# Shaping a minibinder for a squalene/phytoene synthase family protein

The target is a squalene/phytoene synthase family protein from Hyphomonadaceae.

Target sequence: MTSPASDSLKEIHMRLDERVRAMDEPRWLASRYAAEADRTALIVLYAFYYELARVRVAVTDQTMGQIRFQWWRDALNEIEQGQLREHDVVQALADQIAGARLEAPTLTALIERHEAAFLEQDRSLEPEDLLISVAARCLDPAATLEKPLADIALEWAALRRSEARTHLLPRQKIAARIRPALAHLRLRHLWQQDPNPSALKTRLSVLMAMLTGRI

Starting binder: MKKKKKLSEEEREKVKRNFKKILKKIYKLVDDGDVNPEVPEEIKEILELMKEKLRNYGFDEEEIEKLFEEVKQ

All structures and binding effects described here are computed predictions rather than measurements.

## The binder's second helix

Q: Does E42D help, hurt or make no difference?

A: It hurts predicted binding badly. Binder Glu42, in the second helix, rests against target Tyr33 and forms a salt bridge with target Arg203. Aspartate keeps the charge but is one carbon shorter, and the mutant has no reliably modelled position on the target. Lost reach is a plausible cause.

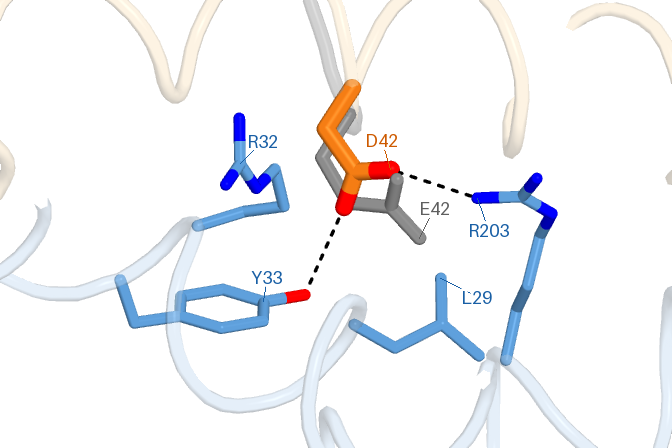
E42D, with the old side chain gray, the new one orange, and target Leu29, Arg32, Tyr33 and Arg203 blue. Here and below, any dashes link polar atoms that lie close in one sampled model; a bond that most other predictions lack is treated as absent in the text.

Q: In brief, what is the effect of I46R on predicted binding?

A: Strongly negative. One turn along the helix, binder Ile46 lies against target Arg203 and Leu207. With arginine here, no convincing complex emerges, probably because a positive charge suits neither a neighbouring arginine nor a hydrophobic leucine.

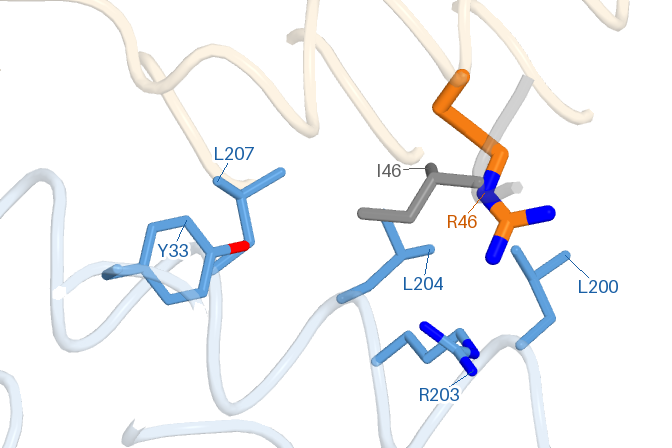
I46R beside target Tyr33, Leu200, Arg203, Leu204 and Leu207.

Q: Suppose I order K25A+E38K+L49F. Should I expect better or worse binding than from the running best?

A: Expect far worse. In the starting binder, Lys25 of the first helix grazes target Met208 and Leu211, Glu38 meets target Arg32 and Arg39, and Leu49 covers target Ala199 and Leu200. The mutant cannot be placed with confidence. E38K replaces a salt bridge to Arg32 with likely repulsion, but the other substitutions may share the blame.

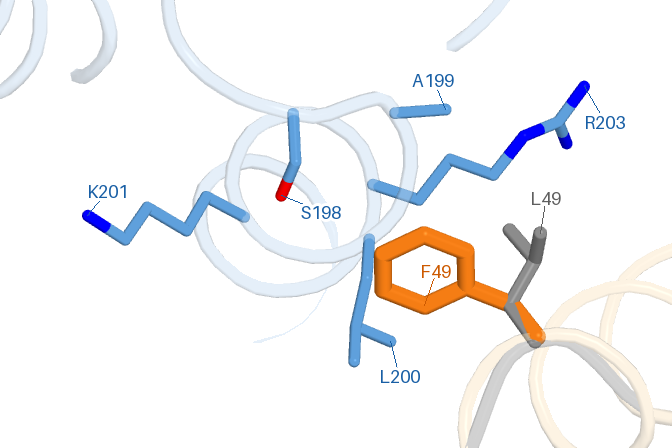
L49F laid onto the earlier pose, near target Ala199, Leu200 and Arg203.

Q: How does I46T compare with the running best?

A: It is predicted to underperform. Binder Thr46 touches target Leu204 in place of Arg203 and Leu207. Binder Glu38 also loses its salt bridge to target Arg32, while binder Glu45 trades packing against Arg203 for a salt bridge. Smaller and more polar than isoleucine, threonine probably fills this hydrophobic site less well.

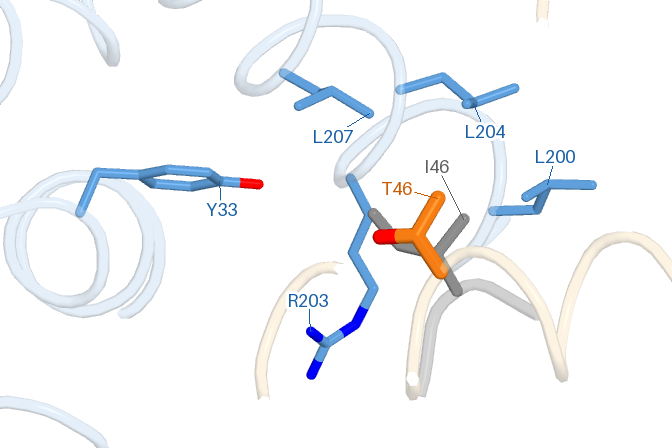
I46T among target Tyr33, Leu200, Arg203, Leu204 and Leu207.

Q: Would you keep N18I+E38S+E42M or drop it?

A: Keep it; predicted binding improves, and it replaces the starting design as the running best. At binder position 38, the salt bridge to target Arg32 gives way to serine hydrogen bonds with that residue's backbone and with target Arg39. Binder Met42 lies against target Arg32 and Tyr33, and the salt bridge to target Arg203 passes from Glu42 to binder Glu45.

Serine is short enough to allow a close approach to the backbone, and flexible methionine suits an aromatic ring and an arginine's hydrocarbon stem. Binder position 18 makes no lasting contact before or after, though no substitution can be credited alone.

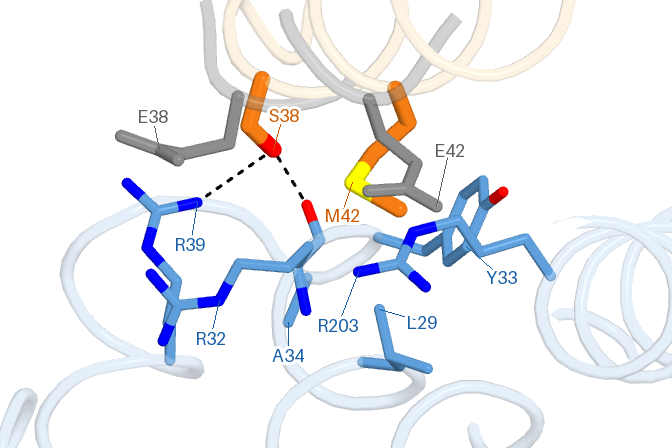
E38S+E42M facing target Arg32, Tyr33, Ala34, Arg39 and Arg203.

Q: How would you rate K25E+E45F+K53L: helpful, harmful or neutral?

A: Very harmful, by prediction. In the running best, binder Lys25 touches target Met208, Glu45 pairs with target Arg203, and Lys53 leans on target Leu200. The mutant finds no dependable binding arrangement. Phenylalanine cannot make the salt bridge, and the loss of both lysines may matter too.

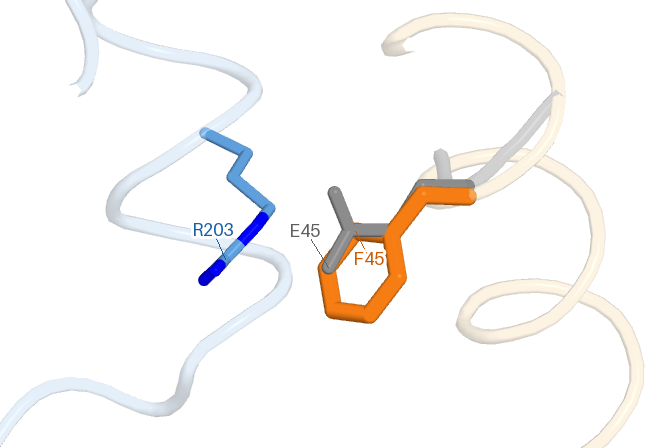
E45F laid onto the earlier pose, beside target Arg203.

Q: What is the effect of M42L+M50E+K53V?

A: Negative, as modelled. Binder Leu42 retains methionine's contacts with target Arg32 and Tyr33 and adds Arg203, while binder positions 50 and 53 still reach target Leu200. However, binder Ile46 comes away from target Leu204 and Leu207. That loss, or the charged Glu50 against a leucine, could explain the decline.

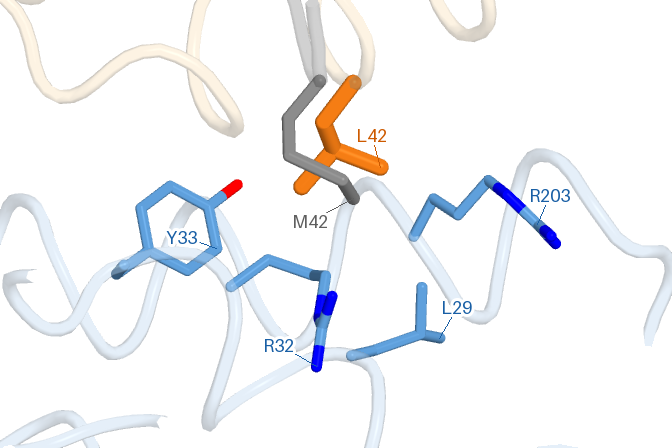
M42L near target Leu29, Arg32, Tyr33 and Arg203.

## The binder's connecting loop and its surroundings

Q: I'm considering N36L. Is it expected to bind better or worse than the running best?

A: Better; predicted binding improves, and N36L is carried forward. Binder Asn36, in the loop between the first two helices, hydrogen bonds to the backbone of target Tyr33 and Ala34. Leucine instead settles against target Pro180 and Met210. Burying hydrophobic surface apparently outweighs losing those bonds and the salt bridge from binder Glu45 to target Arg203.

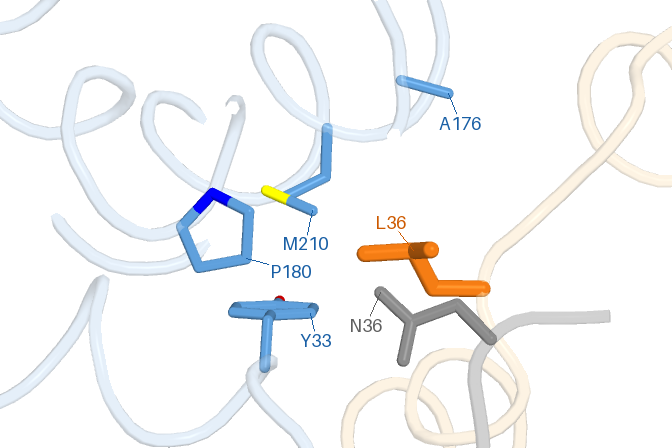
N36L, with the old binder laid onto the new pose, near target Tyr33, Ala176, Pro180 and Met210.

Q: How does E11Q+D31N+G33P measure up against the running best?

A: Its predicted binding is worse. Binder positions 11 and 31 in the first helix and 33 in the loop have no lasting target contact in either design. Yet the binder shifts: its Leu29 leaves target Met208 and Thr212, and its Leu36 leaves target Pro180, although its Glu45 and Leu49 gain contacts. Replacing flexible glycine with rigid proline may reshape the loop, but that substitution is not tested alone.

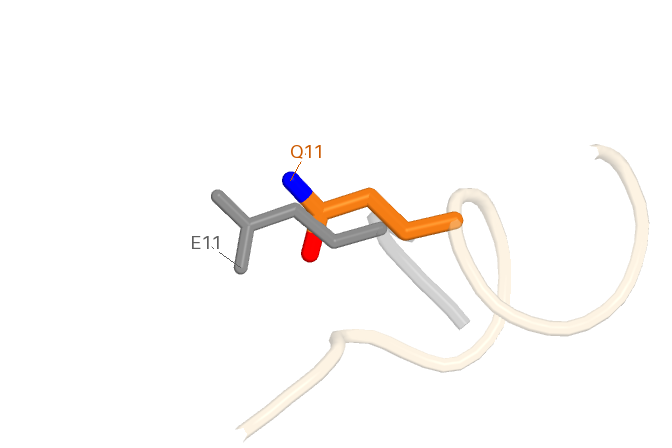
E11Q, with no target residue close enough to draw.

Q: Keep or drop L36N+V39R+I43L?

A: Drop it; modelled binding suffers greatly. Binder Asn36 exchanges leucine's contacts with target Pro180 and Met210 for a hydrogen bond to the backbone of target Tyr33. In the binder's second helix, Arg39 loses the hold valine has on Tyr33, and Leu43 only brushes target Leu207, where isoleucine sits firmly. Each substitution gives up hydrophobic packing, and the losses plausibly add up.

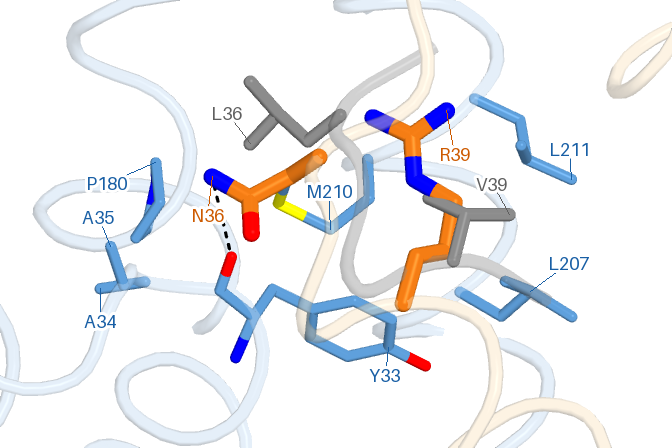
L36N+V39R near target Tyr33, Ala34, Pro180, Leu207 and Met210.

Q: Does K44N help, hurt or leave things as they are?

A: It hurts predicted binding severely. Neither lysine nor asparagine at this position in the binder's second helix keeps in contact with the target, so contacts do not explain the result. One possibility is that asparagine, a poorer helix former, unsettles the helix.

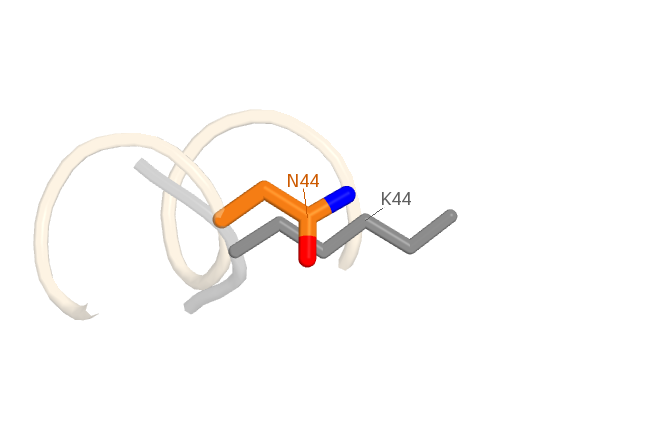
K44N, with no target residue within drawing range.

## Where the binder's helices and loop meet target Tyr33 and Leu207 to Thr212

Q: How does V30I+I43M+G58D affect predicted binding?

A: Negatively. Binder position 30 still skims target Leu211, Met43 meets target Leu207 as isoleucine does, and loop position 58 remains without a stable target partner. With the contacts so similar, the cause is unclear.

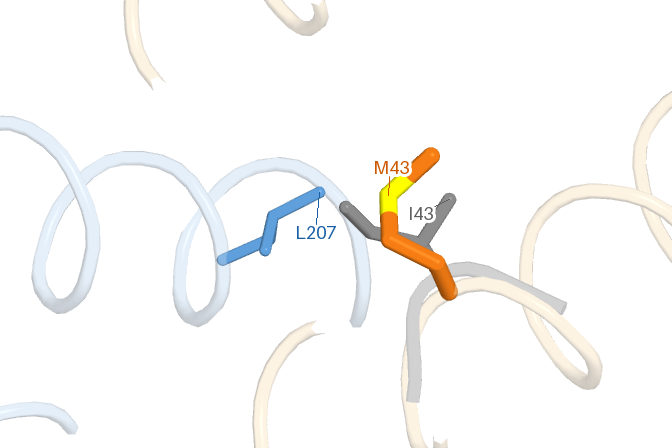
I43M beside target Leu207.

Q: Before I order I26V+L29M+M42F, is it better or worse than the running best?

A: Much worse; predicted binding drops sharply. Binder Val26 keeps isoleucine's contact with target Leu207. Binder Met29 retains target Leu211 but swaps Met208 and Thr212 for Tyr33 and Leu207. Binder Phe42 adds the target's own Leu29 to Arg32 and Tyr33. All three positions stay hydrophobic, which suggests that size and shape matter as well.

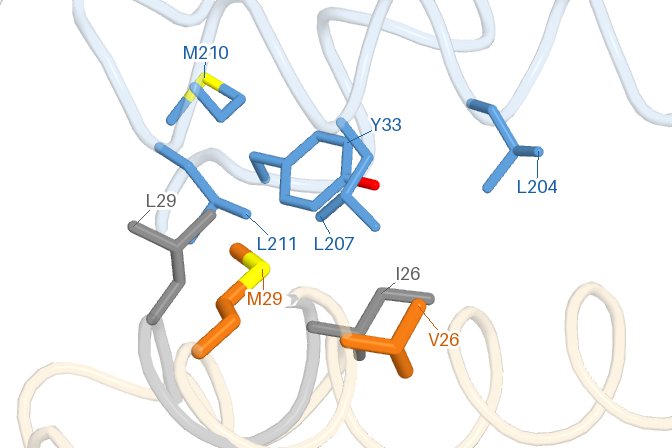
I26V+L29M, with the old binder laid onto the new pose, near target Tyr33, Leu204, Leu207 and Leu211.

Q: How does L29M+I46A+K53E fare against the running best?

A: It is predicted to fall far short. Before substitution, binder Leu29 covers target Met208, Leu211 and Thr212, binder Ile46 spans target Arg203, Leu204 and Leu207, and binder Lys53 just reaches target Leu200. Afterwards, the binder's placement is uncertain. Alanine probably leaves a gap at position 46, consistent with I46T, although the other substitutions may contribute.

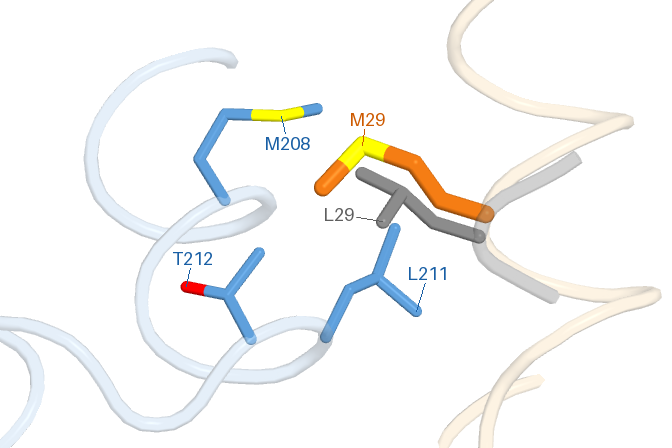
L29M near target Met208, Leu211 and Thr212.

Q: Is R12K+L36Y+M42T one to keep or to drop?

A: Drop it; predicted binding falls steeply. Binder Tyr36 keeps target Met210 but exchanges Pro180 for Tyr33. Binder Thr42 touches Tyr33 without reaching target Arg32 as methionine does, and binder position 12 stays off the interface. Elsewhere in the binder, Glu45 and Leu49 gain contacts while Leu29 and Ser38 lose some. A bulky ring in the loop and a short side chain at 42 may together disturb the fit.

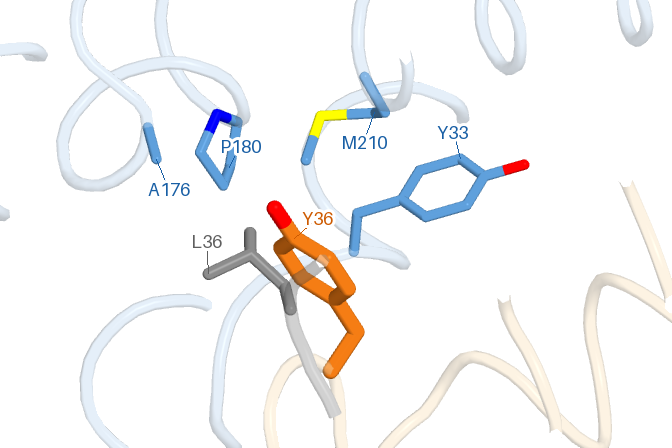
L36Y among target Tyr33, Ala176, Pro180 and Met210.

Q: Is V30F+L36M+M42K helpful, harmful or neutral?

A: Very harmful to predicted binding. The partners stay the same: binder position 30 lightly touches target Leu211, 36 meets target Pro180 and Met210, and 42 meets target Arg32 and Tyr33. Contacts alone offer no explanation, though Lys42 brings a positive charge beside Arg32, which may be unfavorable.

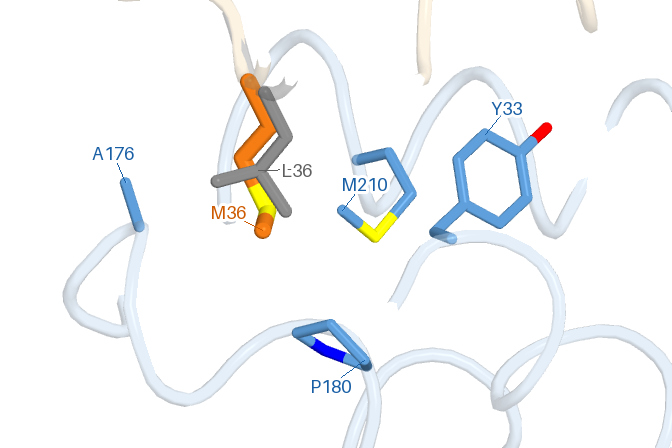
L36M alongside target Tyr33, Ala176, Pro180 and Met210.

## Beyond the edge of the contact surface

Q: Briefly, what is the effect of P40L+E69N+V71S on predicted binding?

A: Positive, and this mutant becomes the running best. Binder position 40 in the second helix and positions 69 and 71 in the third make no persistent target contact before or after, but the pose changes. Binder Leu36 moves from target Pro180 to Ala34 and Ala35, binder Ser38 regains its hydrogen bond to the backbone of target Arg32, and binder Leu29 releases target Met208 and Thr212. Removing proline may let the start of the helix settle differently, though the three effects cannot be separated.

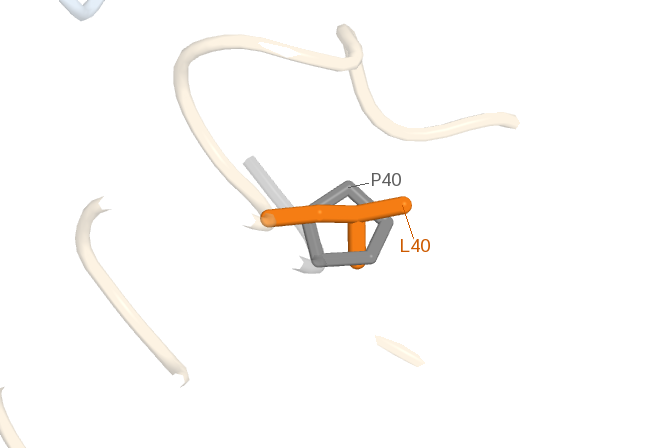
P40L, with the old binder laid onto the new pose and no target residue near enough to show.

## What this target wants from a binder

The best design overall carries N18I+N36L+E38S+P40L+E42M+E69N+V71S. It is predicted to bind far better than the starting design, with a confidently modelled interface.

Final binder: MKKKKKLSEEEREKVKRIFKKILKKIYKLVDDGDVLPSVLEMIKEILELMKEKLRNYGFDEEEIEKLFNESKQ

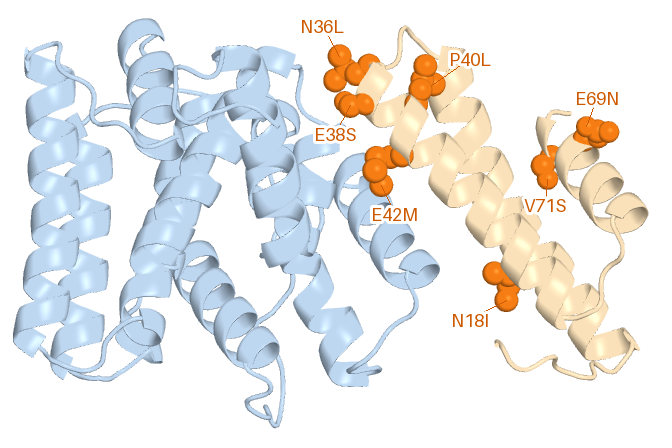
The final complex, with the target pale blue, the binder pale orange and side chains that differ from the start as orange spheres.

The predictions favor hydrophobic side chains along the target helix that runs through Ala199 to Leu211. From the binder's first helix, Ile22, Ile26 and Leu29 meet target Leu204, Leu207 and Leu211 respectively. From the second, Ile46 lies on target Arg203 and Leu207, with Leu49 and Met50 around target Leu200. Binder Lys25 and Lys53 add packing against target Met208 and Leu200. The evidence is clearest for Ile46, where every mutant with a charged, polar or smaller replacement fares worse.

Around target Arg32 to Arg39, the predictions favor leucine at binder position 36, a small hydrogen-bonding serine at 38, valine at 39 and methionine at 42. Of the substitutions retained, only N36L is shown to help on its own. Binder Glu45 supplies a salt bridge to target Arg203, but several poorer mutants have that bridge too, so it does not guarantee a gain.

The predictions argue against shortening the side chain at binder position 42, giving up hydrophobic packing, or placing positive charge beside the target's arginines. They also favor keeping binder Lys44 over asparagine, a reminder that a residue can matter without steadily touching the target.